User: What is the target, and where is the site?

Expert: It is a molecular chaperone from Providencia, possibly just one domain of it. The site spans several strands and nearby loops. Structures and binding changes here are all computed predictions, not measurements.

User: The binder is an antibody Fv, with each chain numbered sequentially.

Target: MCPPPVTKIAANDGAQLQIRFIGDKLPTNKESVFYLNVLDIAPKPKQINSANMLQFAIQTRIKVFYRPIALINKPDDLINNIKFHLAKDGIIVNNPTPYFLSIANIYLANNESRSITKSSMIAPFSSQIFPSTAVINHGENITMIYIDDTGKQIQYQTKL

Starting design and initial incumbent: VH: EVQLVQSGPEVKKPGASIKVSCRASGYTSTYDRITWVRQAPGQGLEWMGWIMLEIGVTNSAQKFQGRVTMTTDTSTSTAYMEVRSLRSDDTAVYYCAREIEKEGYYDSFNYWGQGTLVTVSS VL: DIVMTQSPLSLPVTLGQPASISCRSSRGLQSKNGTFYFNWFQQRPGQSPRRLIHNVSNRDSGVPDRFSGSGSRTDFTLKISRVEAEDVGVYYCMQDNGSPYTFGQGTKVEIK

Folding the sequences together gives this model.
């Protein structure tokens, strides 16, 4: 629950949202994800009387991760547990960790133009296919750019 | 020997859902897949998608995303395909077929289930 | 999506004569890790599809040698050297080279 549900913010100002957990138990052995939607409604301009006036409302969707206390100390080398498998119709990425894997990019042969995905996320203890029609060979170099807890992009390189 | 045994025929009303099962016998590897293909009366074959029996990874045709859910039960080596919000044009025989993976190579669709007739009528 | 187009859609044949079915893909199929993923299926009346030919030209075990497949890139052919009564049914080509996988429309083979 996130009070207040509606607030007014002056230009160049801000507000804090208090996020409370009030629901049922969450898993203790893996991270969970929730989405917070924030609707930004601009004030109407004064003294504009145009027949072609356009007004926007902007909605921002923010990911909120819950990390159980048993998982608070995330090992630095967990990325080495991520596995890549070549299938005939794409690349399968396996996340065997209890943490969400946030991916900014995956590309082949150290060539960012050979990207197979941008901006994706793999849940704990889960695998996902990234489809591709491109020719991909066994043993090719693969680079993953992932996002750490601080929002920093980090490069990880391996082979298929 | 690989065999695929599907659940029996069903009659449903529009708006209902149907869950078809496909039990695979024989060996499975991590990346083996069960593929779902349907055939409306008097029509050709239409690929719906596949699921990897051991790890639950799926890929499906865009046409079916949002209405079709594929799942597995690894303890019984069974794949399930559920179609929600059924319409009369979902009347078809639904087939499962197997893809066998070895070291990145696929031997696909050599084994087919017997088919499951799903009839959607008011 | 890769569209697979079969010709003809109906093929009346005389017993003992050759028959040929063409399948054209809307895009060139490519080797995937050394393998071309293109197949031919037979569906006899009232039965599940049965794979005849895999990877363009490889005849499945138990398929009579009167069936052969050939082709490359966009143009593929299934040939029956001498049609027998048991060959009646609908024949489908299929590419599983790229998702979504797509079938041809089918060719109904009938005895004249």

Heavy R33 forms a salt bridge with target D89 but sits near the like-charged K88, and heavy G104 grazes L86. Does heavy R33G with G104F damage the interface?

Expert: Yes, binding likely suffers, and the variant cannot be placed reliably. Losing the salt bridge may outweigh any relief from repulsion, or phenylalanine may crowd the loop.

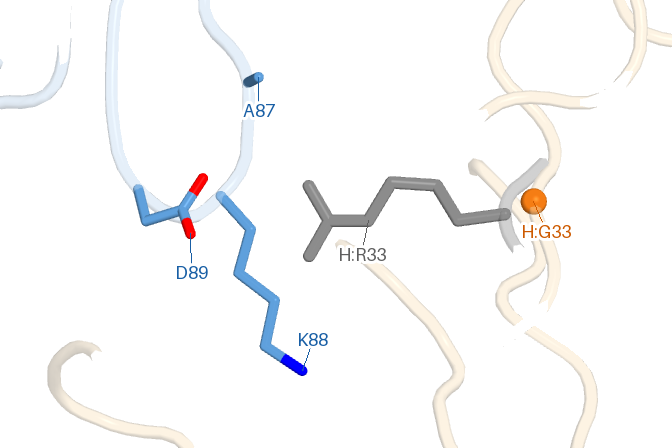
Heavy R33G near target A87, K88 and D89, with the old side chain gray, the new one orange and target residues blue. These views use one predicted model apiece and draw its polar contacts as dashes; only those that persist from model to model count as bonds in the text.

User: Heavy Y31 rests against target H85 and I92. How does heavy Y31F change affinity?

Expert: It probably lowers it sharply, leaving no dependable pose. Only the hydroxyl is removed, so that group may matter, though the contacts do not show why.

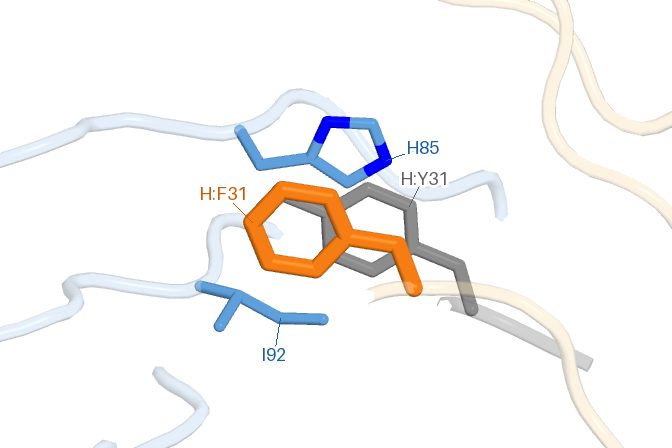
Heavy Y31F beside target H85 and I92.

User: Light T35 has no steady target contact, while light Y37 leans on target K88. Should light T35S with Y37F bind worse than the incumbent?

Expert: Yes, it is predicted to be far worse, with its placement uncertain. The hydroxyl may suit the polar surroundings of K88, but T35S could also be responsible.

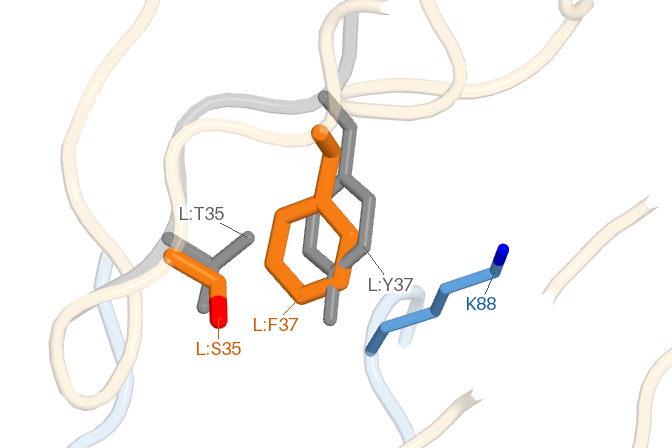
Light Y37F and T35S with target K88.

User: Heavy V57 touches target S127 and I129, and heavy Y31 touches H85 and I92. Does heavy Y31R with V57I harm the interface?

Expert: Yes, binding likely suffers greatly, and no convincing arrangement emerges. Arginine may replace the ring poorly, or isoleucine may overfill valine's space.

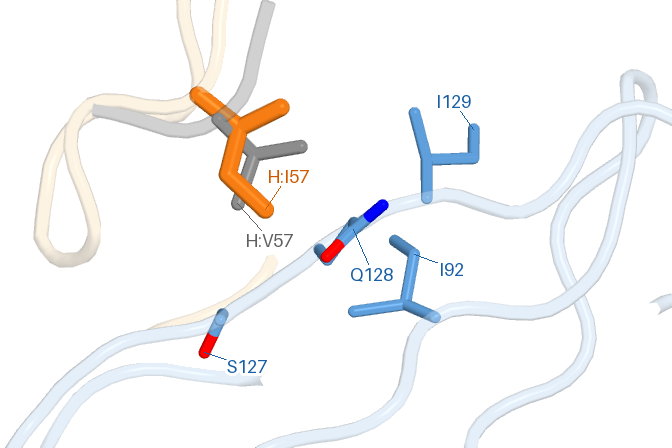
Heavy V57I near target I92, S127, Q128 and I129.

User: Light Y101 lies against target K88 and hydrogen-bonds to D89. What does light Y101W do to affinity, combined with heavy Y31F at the H85 and I92 contact?

Expert: It probably lowers it steeply, with no trustworthy pose. Y31F alone already does that, so this says little about tryptophan.

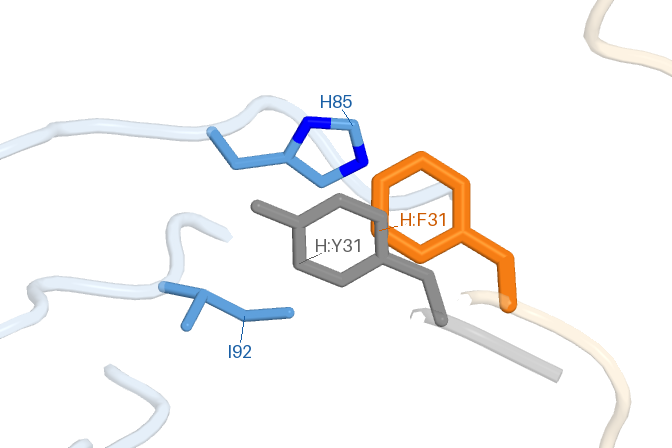
Heavy Y31F laid onto the earlier design's pose, with target H85 and I92.

User: Light S31 only brushes target V135. Should light S31G bind worse than the incumbent?

Expert: Yes, far worse by prediction, and its position is unresolved. So faint a contact does not explain this, but glycine might loosen the first light-chain loop.

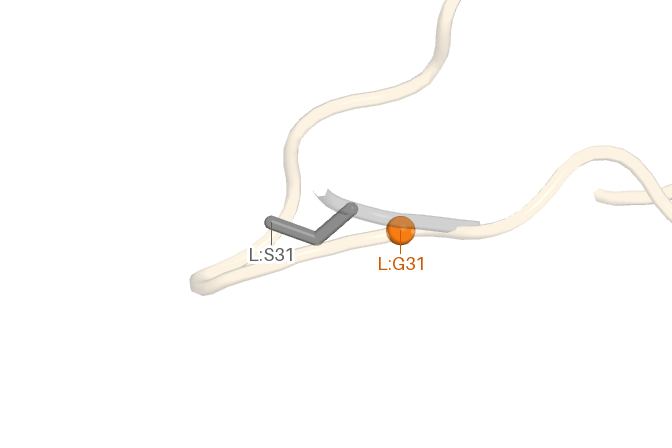
Light S31G laid onto the earlier design's pose, with no target residue close enough to draw.

User: Heavy E101 hydrogen-bonds to target H85, and light Y37 meets K88. Does heavy E101P with light Y37F damage the interface?

Expert: Yes, binding likely suffers badly, with no settled pose. Proline cannot make that side-chain bond and constrains the backbone, though Y37F clouds the attribution.

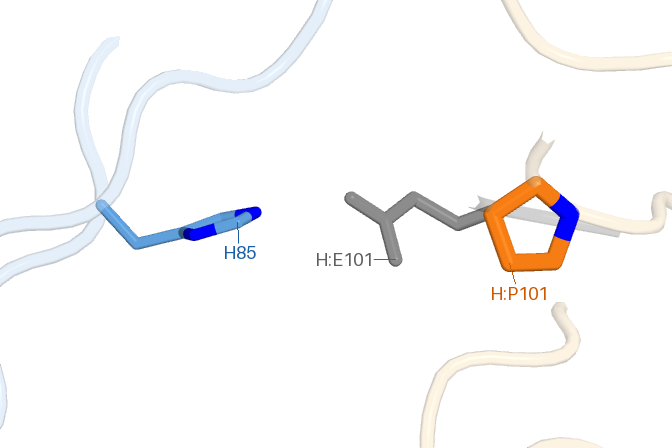
Heavy E101P laid onto the earlier design's pose, with target H85.

User: How does light Y101N alone change affinity, given that tyrosine's contacts with target K88 and D89?

Expert: It probably lowers it greatly, and placement is unreliable. Asparagine is polar but presumably too short to both cover the lysine and reach the aspartate.

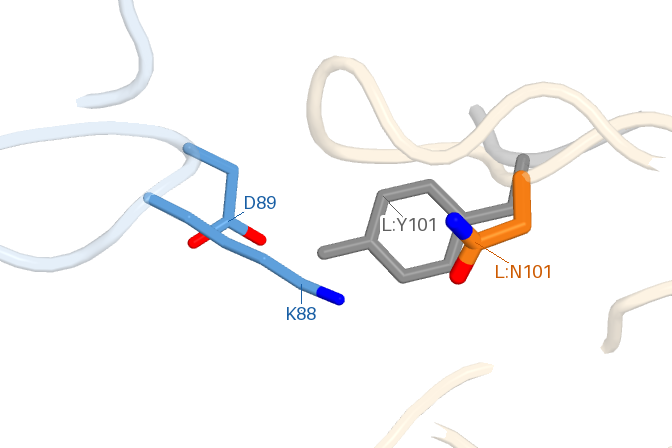
Light Y101N laid onto the earlier design's pose, with target K88 and D89.

User: Heavy W50 touches target I129 and D89, hydrogen-bonding to the latter, while heavy Y31 covers H85 and I92. Should heavy Y31Q with W50N bind worse?

Expert: Yes, it should be far worse than the incumbent, with no credible pose. Both rings become smaller amides, plausibly sacrificing broad contact surfaces.

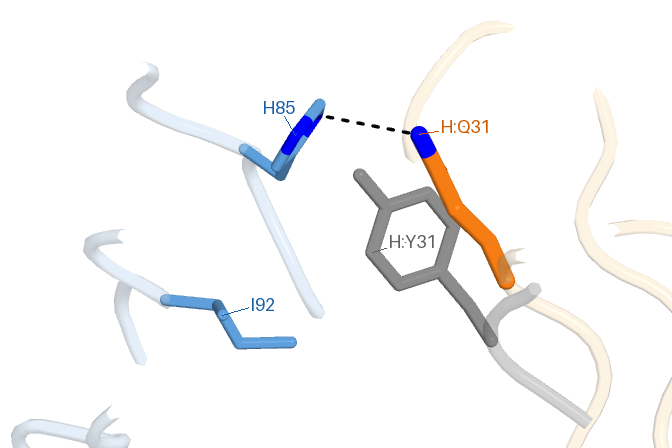
Heavy Y31Q beside target H85 and I92.

User: Heavy I55 just grazes target S127. Does heavy I55L hurt the interface?

Expert: No, it likely benefits binding, and this becomes the incumbent. Leucine settles against S127, although heavy Y31 loses touch with I92. Branching farther from the backbone may fit this strand better.

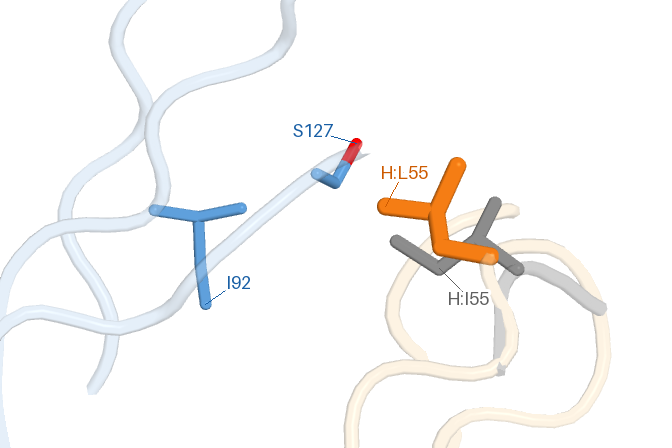
Heavy I55L near target I92 and S127.

User: Heavy N110 has no steady target contact, and light N33 skims target I136, N137 and H138. How does heavy N110G with light N33F change affinity?

Expert: It probably raises it, so both carry forward. Light F33 contacts L86, A87, K88 and H138, while heavy G110 stays clear of the target. Light Y101 and the backbone-mediated contact of light D96 add hydrogen bonds to K88, heavy Y31 regains I92, and heavy W50 loses its bond to D89. The added nonpolar contact may help, though neither substitution is isolated.

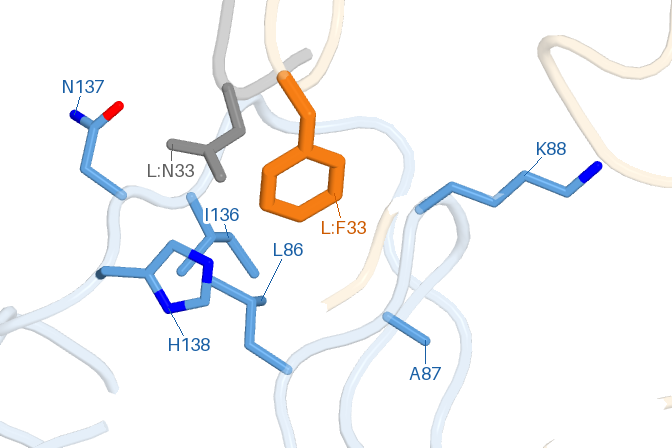
Light N33F among target L86, A87, K88, I136, N137 and H138.

User: Heavy V57 now touches target S127, Q128 and I129, with heavy Y31 on H85 and I92. Should heavy Y31D with V57D bind worse than the incumbent?

Expert: Yes, it is expected to be much worse, and cannot be positioned with confidence. Burying carboxylates beside those isoleucines is probably costly.

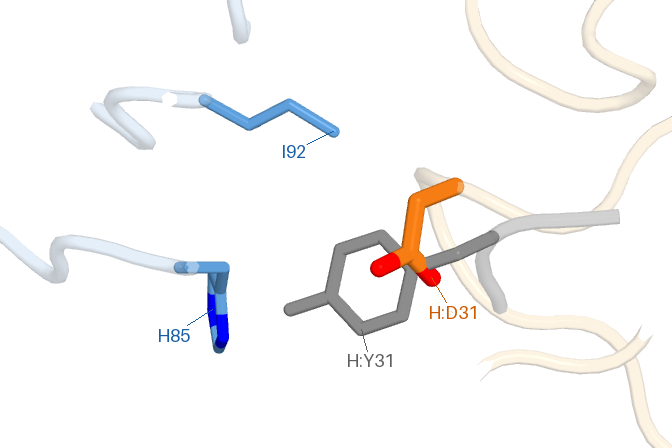
Heavy Y31D beside target H85 and I92.

User: Does heavy V57M, at that same contact with target S127, Q128 and I129, damage the interface?

Expert: Yes, binding likely suffers. Methionine keeps those partners, but heavy W50 loses I129 and light D96 loses its backbone hydrogen bond with K88. The longer side chain may displace its neighbors.

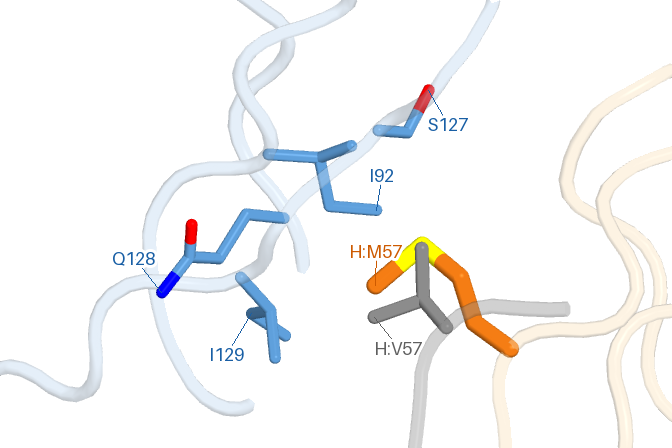
Heavy V57M near target I92, S127, Q128 and I129.

User: How does heavy Y31H change affinity, replacing the ring against target H85 and I92?

Expert: It probably lowers it considerably. Histidine touches and hydrogen-bonds to H85 but misses I92, and light F33 loses L86, A87 and K88. Tyrosine's full length may help seat the whole binder.

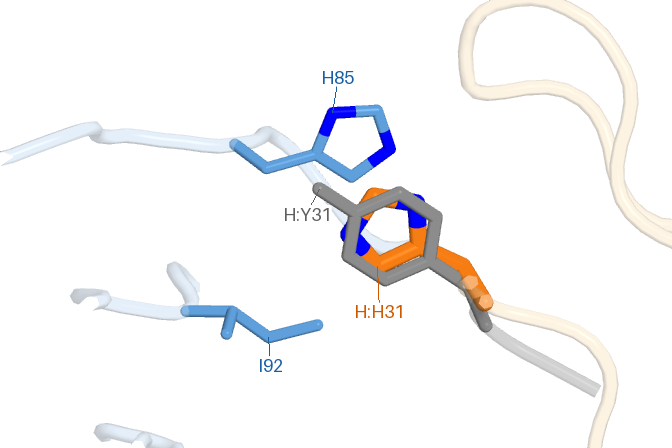
Heavy Y31H beside target H85 and I92.

User: Heavy G110 makes no steady contact, while light F33 meets target L86, A87, K88 and H138. Should heavy G110D with light F33Y bind worse?

Expert: Yes, it is predicted to trail the incumbent. Tyrosine keeps only H138, and heavy D110 stays off the target. Light D96 and Y101 lose hydrogen bonds to K88, though heavy W50 regains D89. The hydroxyl may fit poorly near L86, or the aspartate may act indirectly.

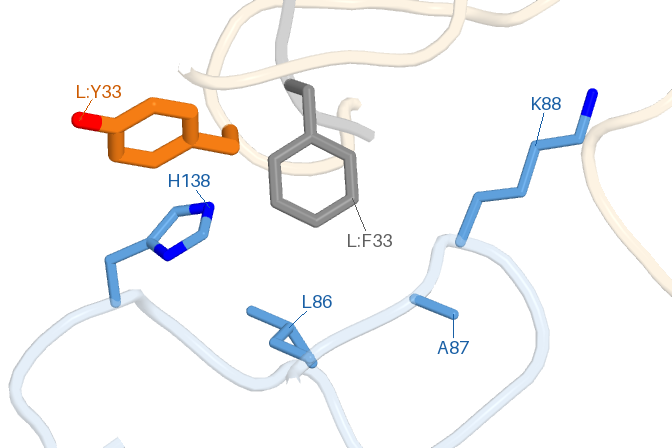
Light F33Y near target L86, A87, K88 and H138.

User: Heavy M52 rests on target I92, and light F33 spans L86, A87, K88 and H138. Does heavy M52I with light F33L damage the interface?

Expert: No, it likely benefits binding, making this the incumbent. Heavy I52 only brushes I92, light L33 keeps L86 and H138, and heavy Y106 picks up A87. The substituted residues touch less, so contacts do not readily explain the gain, though compact side chains may seat better.

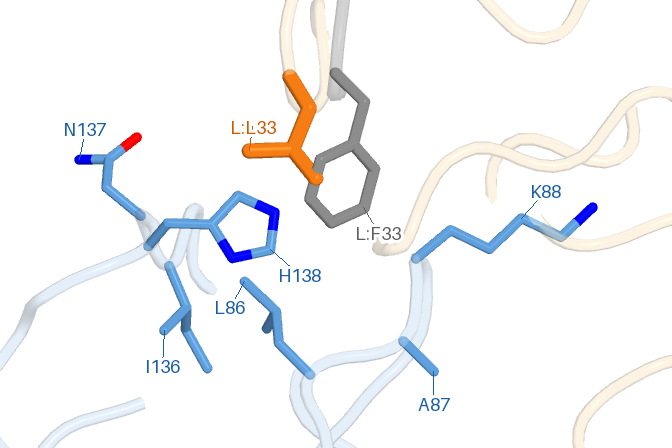
Light F33L among target L86, A87, K88, I136, N137 and H138.

User: Heavy Y106 lies against target A87 and K88, and light Y37 against K88. How does heavy Y106F with light Y37F change affinity?

Expert: It probably lowers it drastically, leaving the pose uncertain. Hydroxyls may matter around this lysine. Every variant containing Y37F fares badly, but it never appears alone.

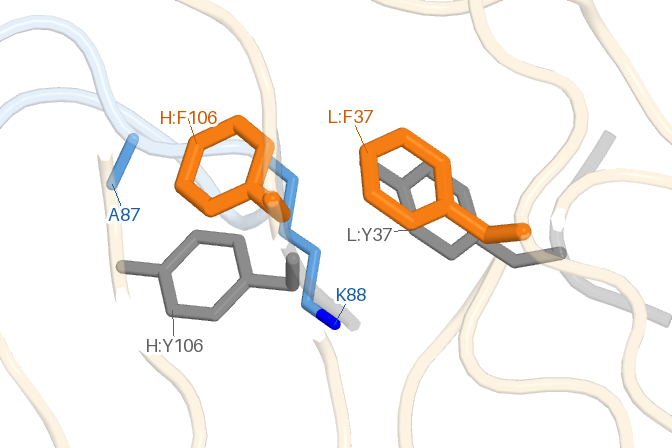
Heavy Y106F and light Y37F with target A87 and K88.

User: Which design is best overall?

Expert: The one carrying heavy M52I, I55L and N110G with light N33L. It is predicted to bind far better than the start, with moderate confidence in its interface.

Final design: VH: EVQLVQSGPEVKKPGASIKVSCRASGYTSTYDRITWVRQAPGQGLEWMGWIILELGVTNSAQKFQGRVTMTTDTSTSTAYMEVRSLRSDDTAVYYCAREIEKEGYYDSFGYWGQGTLVTVSS VL: DIVMTQSPLSLPVTLGQPASISCRSSRGLQSKLGTFYFNWFQQRPGQSPRRLIHNVSNRDSGVPDRFSGSGSRTDFTLKISRVEAEDVGVYYCMQDNGSPYTFGQGTKVEIK

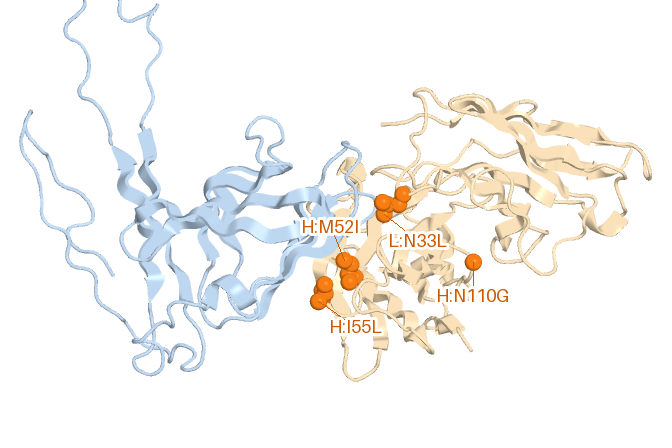
The final complex, with the target pale blue, the binder pale orange and side chains differing from the start as orange spheres.

User: What does this target want from a binder?

Expert: The predictions favor surrounding target K88 with salt bridges from heavy E99 and light D96, and with tyrosines at heavy 106 and light 37 and 101, while heavy R33 pairs with D89. At target H85, they favor heavy Y31, which also covers I92, and a hydrogen bond from heavy E101.

Along target S127 to I129, they favor nonpolar side chains: heavy W50, L55 and a compact V57. Between target L86 and H138, they favor a hydrophobic residue at light 33, leucine in the best design.

They disfavor replacing heavy Y31, even conservatively, lengthening heavy V57 to methionine, shortening light Y101 to asparagine and putting glycine at light 31. Removing hydroxyls around K88 or adding acids beside the target's isoleucines also looks unfavorable, though that evidence comes only from paired substitutions.